An isoleucine at the end of a helix, with a leucine and several acidic residues on nearby loops, marks this site on a DUF6924 domain-containing protein from Actinomycetes. The binder is a 116-residue nanobody. All structures and changes in binding here come from computation, not measurement.

Target sequence: MALPEPEDLTSLVLRTDFSSDAAWEGVRAAIDGSDEYRHATYVSDRSFSGVSVQALVDADAAADDDDKLCYLFVADTITMTDEEHPLLAVDLYDEPGRTFRVPPHWYADISANLTIANMDFAEFADAVDASGTFRGFDGG

Starting nanobody: QLQLVESGGGLVQAGGSLRLSCTASGSFRQQGWFRQGPGKEREFVAVIASSGGLTYYVDSVKGRFTISRDNAKNTLYLQMNSLKSEDTAVYYCAARKSPRSKWDYWGKGTRVTVSS

Numbering runs sequentially along each chain and follows no antibody scheme. The isoleucine is target Ile116, which touches binder Phe44 and takes a backbone hydrogen bond from binder Trp103. The leucine, target Leu9, meets binder Gln30, Val47 and Ala49. Each variant is made from and compared with the baseline, the best design so far.

## Variant 1: Y56F

Binder Tyr56 rests against target Tyr37, His39 and Ala112, and the edit removes its hydroxyl. The way I read the prediction, Y56F is a non-event for binding, and the baseline stays. Phenylalanine keeps those neighbors and adds target Leu9 and Ile116, which suggests that the ring is sufficient here.

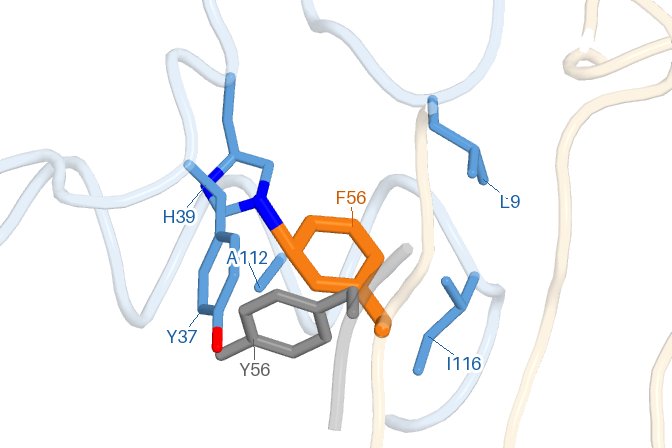
Y56F among target Leu9, Tyr37, His39, Ala112 and Ile116, with the old side chain gray, the new one orange and target residues blue. In every panel, a dashed line is a polar contact in that particular model; only those that persist from model to model count as bonds in the text.

## Variant 2: R96Y

Binder Arg96 hydrogen-bonds to the backbone of target Thr115. Variant R96Y is annotated as preserving predicted affinity and is not carried forward. Tyrosine only grazes Thr115. New contacts elsewhere, including binder Val47 with target Ile116 and binder Ser50 with target Asp8, may offset the lost bond.

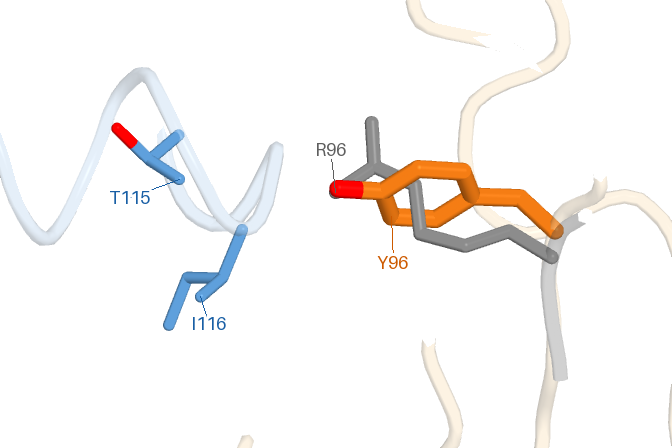
R96Y beside target Thr115 and Ile116.

## Variant 3: R100E

Binder Arg100 hydrogen-bonds to the target backbone at Asp66 and Lys68 and leans on Lys68 and Leu69. Change: R100E. Computed verdict: destabilizing for binding, so arginine stays. The glutamate cannot be placed reliably. It is probably a poor match because it cannot donate those hydrogen bonds and brings negative charge to an aspartate-rich stretch.

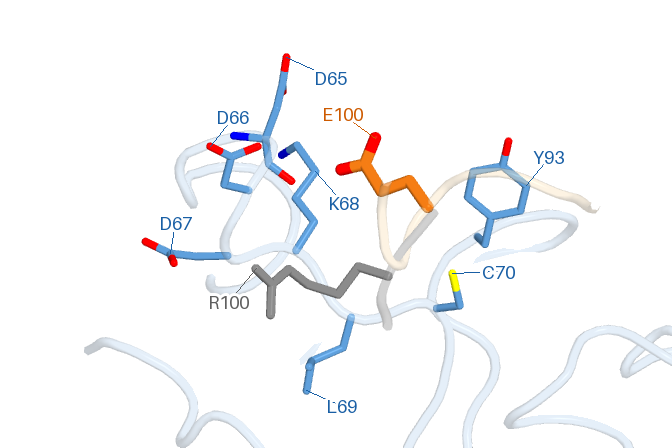
R100E with target Asp65 through Cys70 and Tyr93.

## Variant 4: P99R

Binder Pro99 makes no consistent contact with the target. Adding P99R to the binder should, by prediction, make binding tighter, and this becomes the baseline.

Arg99 forms a salt bridge with target Glu5, hydrogen-bonds to the target backbone at Asp66 and Lys68, and lies against Leu69. Next door, binder Arg100 gains a bond to the backbone of target Leu92, though it also sits near the like charge of target Lys68. The benefit plausibly comes from giving an idle position a long, positive hydrogen-bond donor.

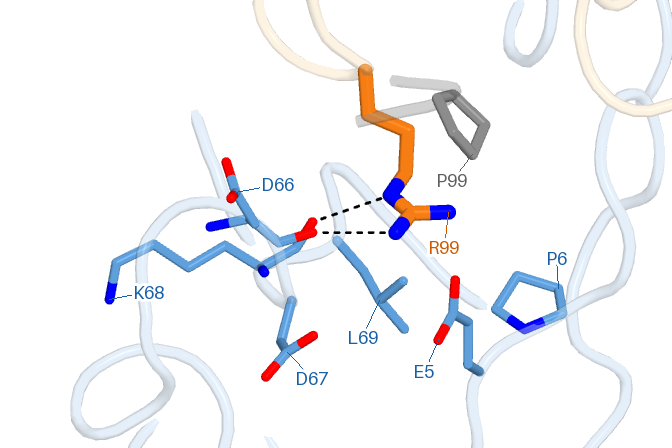
P99R with target Glu5, Pro6 and Asp66 through Leu69.

## Variant 5: R99Q+R100M

Binder Arg99 holds the contacts just described. Binder Arg100 now pairs with target Asp60, bonds to the backbone of Leu69 and Leu92, and touches Lys68, Leu69, Cys70 and Tyr93. Predicted affinity class for R99Q+R100M: compromised. Both arginines stay.

Gln99 bonds to the backbone of target Thr10, and Met100 touches only target Lys68. Losing both salt bridges is a likely cause, but the two edits cannot be separated.

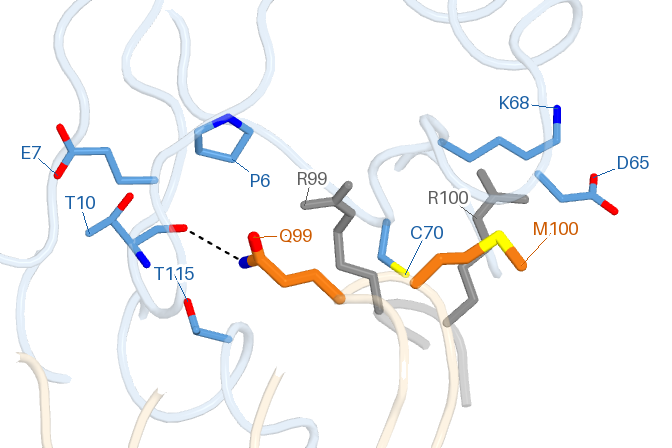
R99Q+R100M near target Pro6, Thr10, Asp65, Lys68 and Cys70.

## Variant 6: R99K

Binder Arg99, which links target Glu5 with Asp66, Lys68 and Leu69, becomes lysine. As I see the model, R99K leaves binding about where it is, and the baseline keeps arginine. Lysine retains the Glu5 salt bridge, the Asp66 backbone bond and the Leu69 contact. A positive charge on a flexible chain seems to be the feature that counts.

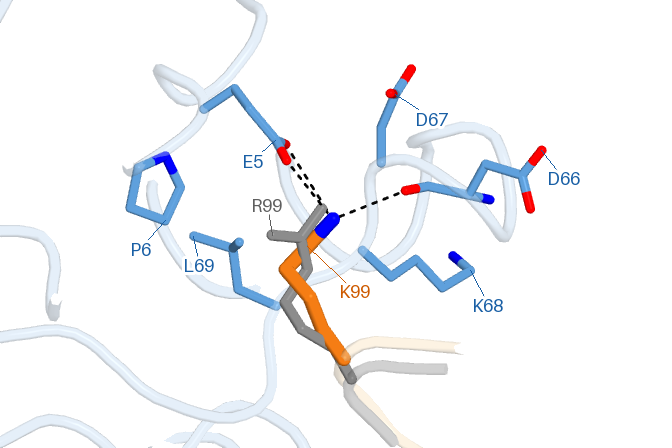
R99K with target Glu5, Pro6 and Asp66 through Leu69.

## Variant 7: A49W

Binder Ala49 sits against target Asp8 and Leu9. Variant A49W is annotated as lowering predicted affinity and is dropped. Tryptophan keeps both neighbors and reaches target Thr115 and Ile116, but binder Gln30 and Val47 lose target Leu9, and binder Tyr56 loses target His39. The large ring probably disturbs the surrounding fit in a way that a methyl group does not.

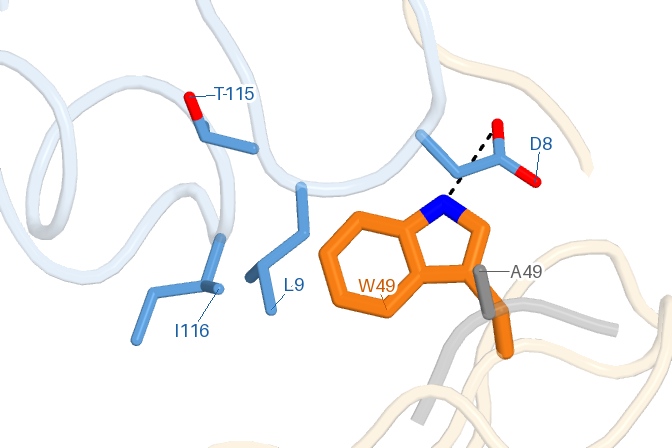
A49W among target Asp8, Leu9, Thr115 and Ile116.

## Variant 8: R29Y

Binder Arg29 forms a salt bridge with target Asp8. Change: R29Y. Computed verdict: strongly stabilizing for binding. The edit joins P99R in the baseline.

Tyrosine scarcely reaches Asp8, so the contacts do not explain this large gain. The result does suggest that a modelled salt bridge is not always worth keeping.

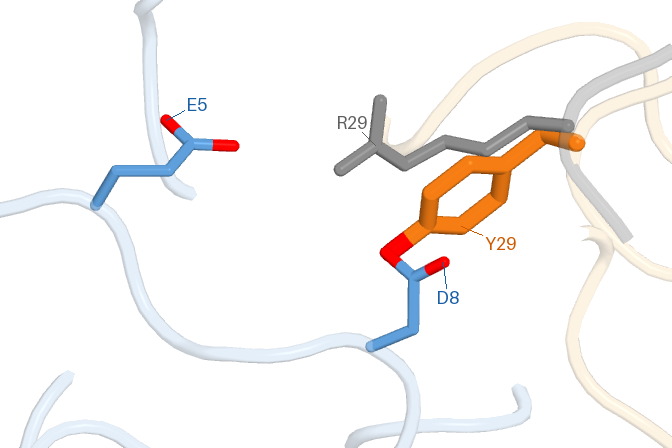
R29Y near target Glu5 and Asp8.

## Variant 9: Q30L

In this baseline, binder Gln30 hydrogen-bonds to the backbone of target Thr115. Adding Q30L is expected to make binding much weaker, so glutamine stays. Leucine touches target Leu9 but has no polar group to make the bond. Binder Arg99 also loses its hold on target Lys68 and Leu69, so the glutamine may help seat more of the interface than its own patch.

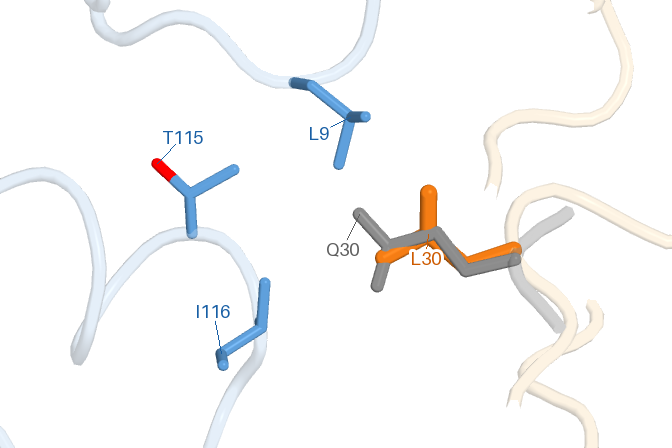
Q30L with target Leu9, Thr115 and Ile116.

## Variant 10: G52S+L54S

Binder Gly52 has no lasting target contact, while binder Leu54 touches target Leu9. Predicted affinity class for G52S+L54S: improved. Both edits enter the baseline.

Ser52 settles against target Asp8 and hydrogen-bonds to it through both side chain and backbone, and binder Ser51 bonds to it too. Ser54 keeps the Leu9 contact. Small donors gathered around a carboxylate are a plausible reason for the gain, although neither edit is tested alone.

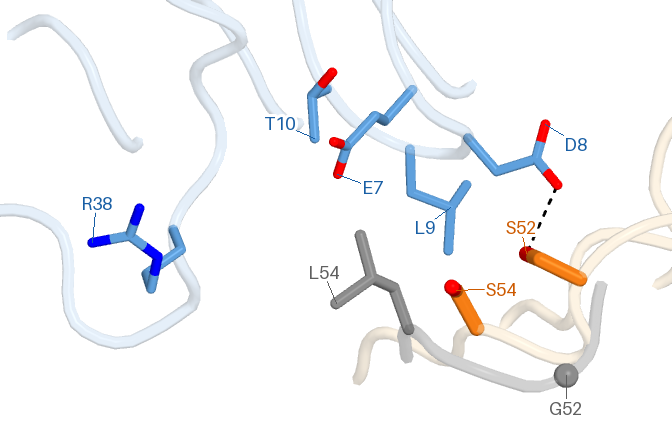
G52S+L54S with target Glu7 through Thr10 and Arg38.

## Variant 11: V47T+R99Q

Binder Val47 touches target Leu9 and Ile116. Binder Arg99 engages target Glu5, Leu69 and the Lys68 backbone. The way I read the prediction, V47T+R99Q is a large loss for binding, and neither edit is kept.

Both new residues make only glancing contacts, and binder Gln30 loses its bond to target Thr115. A hydroxyl in a hydrophobic patch and a missing positive charge could each contribute.

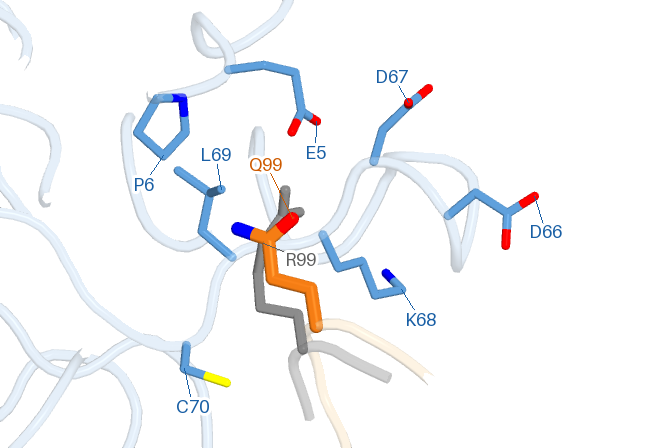
The R99Q edit of this pair, with target Glu5, Pro6 and Asp66 through Cys70.

## Variant 12: R96F

Binder Arg96 still bonds to the backbone of target Thr115. Variant R96F is annotated as sharply lowering predicted affinity, and the baseline holds. Phenylalanine lies against target Ile116 and Ala117 without that bond, and binder Arg99 loses its bond to target Lys68.

Tyrosine is tolerated at this position in the starting design, so an aromatic ring alone is not the explanation. The arginine may matter more in the present arrangement of the interface.

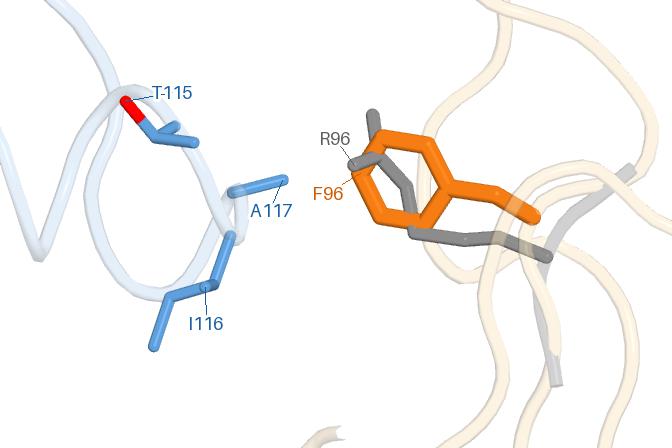
R96F beside target Thr115, Ile116 and Ala117.

## Variant 13: R99Y

Binder Arg99 pairs with target Glu5 and contacts Lys68 and Leu69. Change: R99Y. Computed verdict: strongly destabilizing for binding, so it is set aside. Tyrosine lies along target Lys68, Leu69 and Cys70, with neither the salt bridge nor the backbone bond. Taken with the tolerated lysine, this single edit points to charge and its accompanying hydrogen bonds as what position 99 supplies.

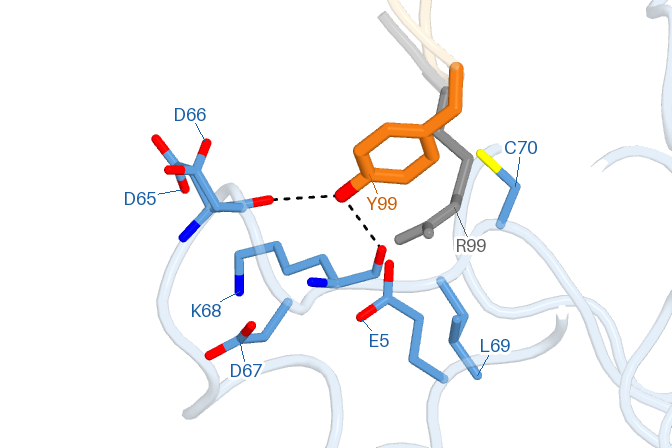
R99Y with target Glu5 and Asp65 through Cys70.

## Variant 14: R100K

Binder Arg100 pairs with target Asp60, bonds to the Leu69 and Leu92 backbone, and touches Lys68, Cys70 and Tyr93. Adding R100K is expected to make little difference to binding, and arginine stays. Lysine keeps target Tyr93 and pairs with target Asp65 instead, while binder Lys102 gains a salt bridge to target Asp94. This acidic region apparently offers a positive residue more than one partner.

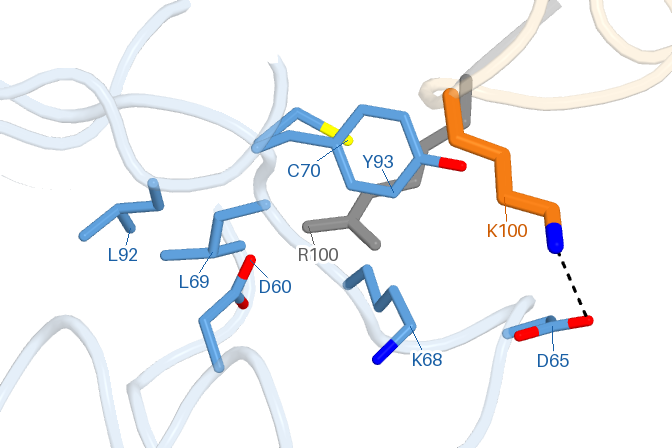
R100K with target Asp60, Asp65, Lys68, Leu92 and Tyr93.

## Variant 15: R99F+R100M

Binder Arg99 and Arg100 carry the salt bridges to target Glu5 and Asp60, along with their backbone bonds. Predicted affinity class for R99F+R100M: severely compromised. The baseline is unchanged. Phe99 rests on target Lys68, Leu69 and Cys70, and Met100 on target Tyr93. Nonpolar contact seems a poor substitute for the charged network, though each edit's share is unknown.

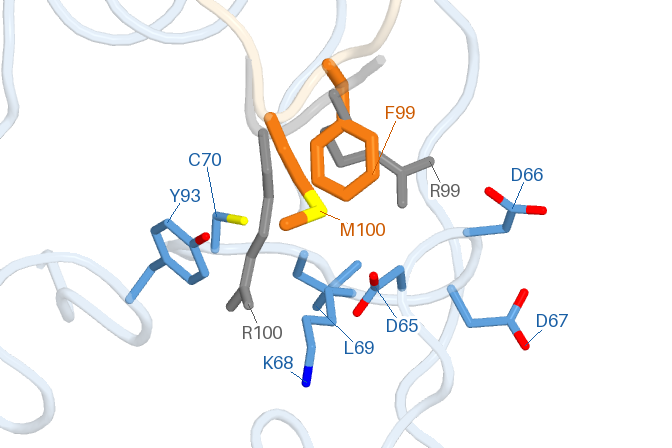
R99F+R100M with target Asp65 through Cys70 and Tyr93.

## Variant 16: S54P+K102G

Binder Ser54 touches target Leu9, and binder Lys102 forms a salt bridge with target Asp120. As I see the model, S54P+K102G is a loss for binding, and the pair is dropped.

Pro54 touches target Asp8 and Leu9, but binder Ser52 loses all its contacts with Asp8, and Gly102 has no steady partner. Either a loop reshaped by proline or the missing salt bridge could be responsible.

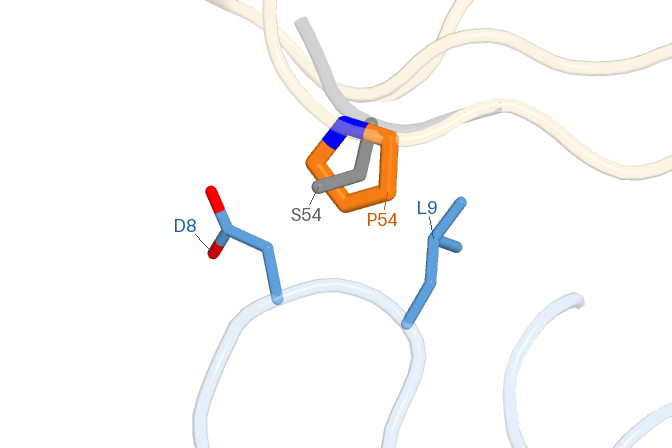
The S54P edit of this pair, with target Asp8 and Leu9.

## Variant 17: R96Q

Binder Arg96, bonded to the backbone of target Thr115, becomes a shorter, uncharged glutamine. Variant R96Q is annotated as greatly lowering predicted affinity and is not kept. Glutamine only brushes target Ala117, and binder Gln30 also loses its Thr115 bond. As with phenylalanine, I infer that this baseline relies on arginine's reach to that backbone.

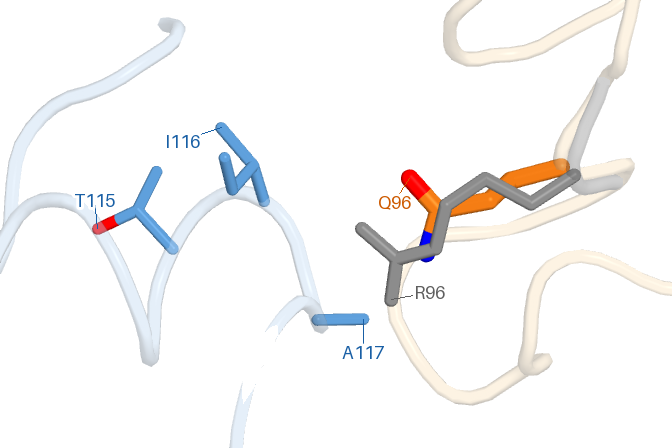
R96Q beside target Thr115, Ile116 and Ala117.

## Variant 18: K102G

Binder Lys102, the partner of target Asp120, is now edited alone. Change: K102G. Computed verdict: neutral for binding, and the baseline keeps lysine. Glycine makes no stable contact, while binder Arg96 picks up target Ala117 and the binder backbone at Arg100 bonds to target Tyr93. The salt bridge looks dispensable, which makes S54P the likelier cause of the loss in variant 16.

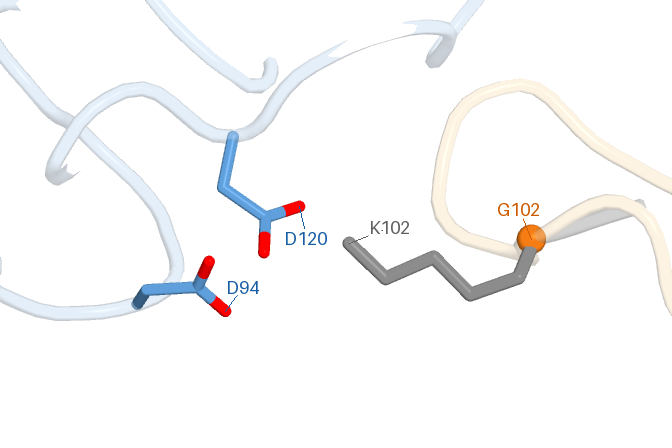
K102G near target Asp94 and Asp120.

## The best design

The top-ranked design carries R29Y+G52S+L54S+P99R. Its predicted binding is far better than that of the start, and its interface is modelled with confidence.

Sequence: QLQLVESGGGLVQAGGSLRLSCTASGSFYQQGWFRQGPGKEREFVAVIASSSGSTYYVDSVKGRFTISRDNAKNTLYLQMNSLKSEDTAVYYCAARKSRRSKWDYWGKGTRVTVSS

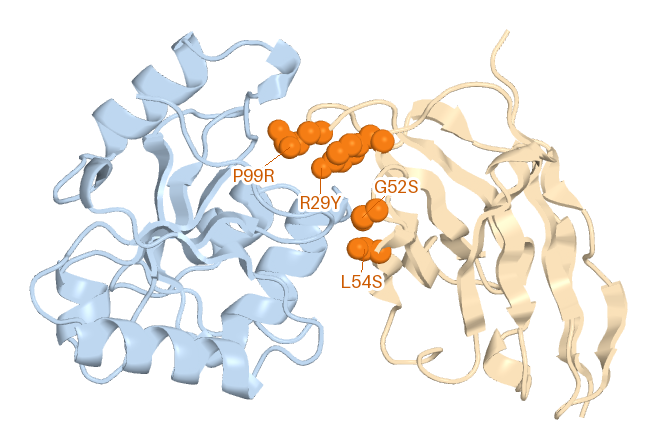
The whole final complex, with the target pale blue, the binder pale orange and the side chains that differ from the start as orange spheres.

## What this target wants

The predictions favor long, positive side chains at binder positions 99 and 100, facing target Glu5, Asp60 and the backbone around Lys68 and Leu69. Lysine can stand in at either position singly. Every variant that removes or reverses one of these charges ranks lower, whereas the charge at binder position 102 appears optional.

At the end of the target helix, they favor hydrogen bonds to backbone: binder Gln30 and Arg96 to Thr115, and binder Trp103 to Ile116. Binder Phe44, Val47 and a small Ala49 provide nonpolar cover for target Ile116 and Leu9, though Phe44 and Trp103 are never varied and Val47 is varied only in a pair. Either tyrosine or phenylalanine serves at binder position 56, against target Tyr37 and His39.

Around target Asp8, the favored design has serines at binder positions 51, 52 and 54, and tyrosine in place of arginine at 29. The predictions argue against bulk at binder position 49, leucine at 30, phenylalanine or glutamine at 96, and probably proline at 54.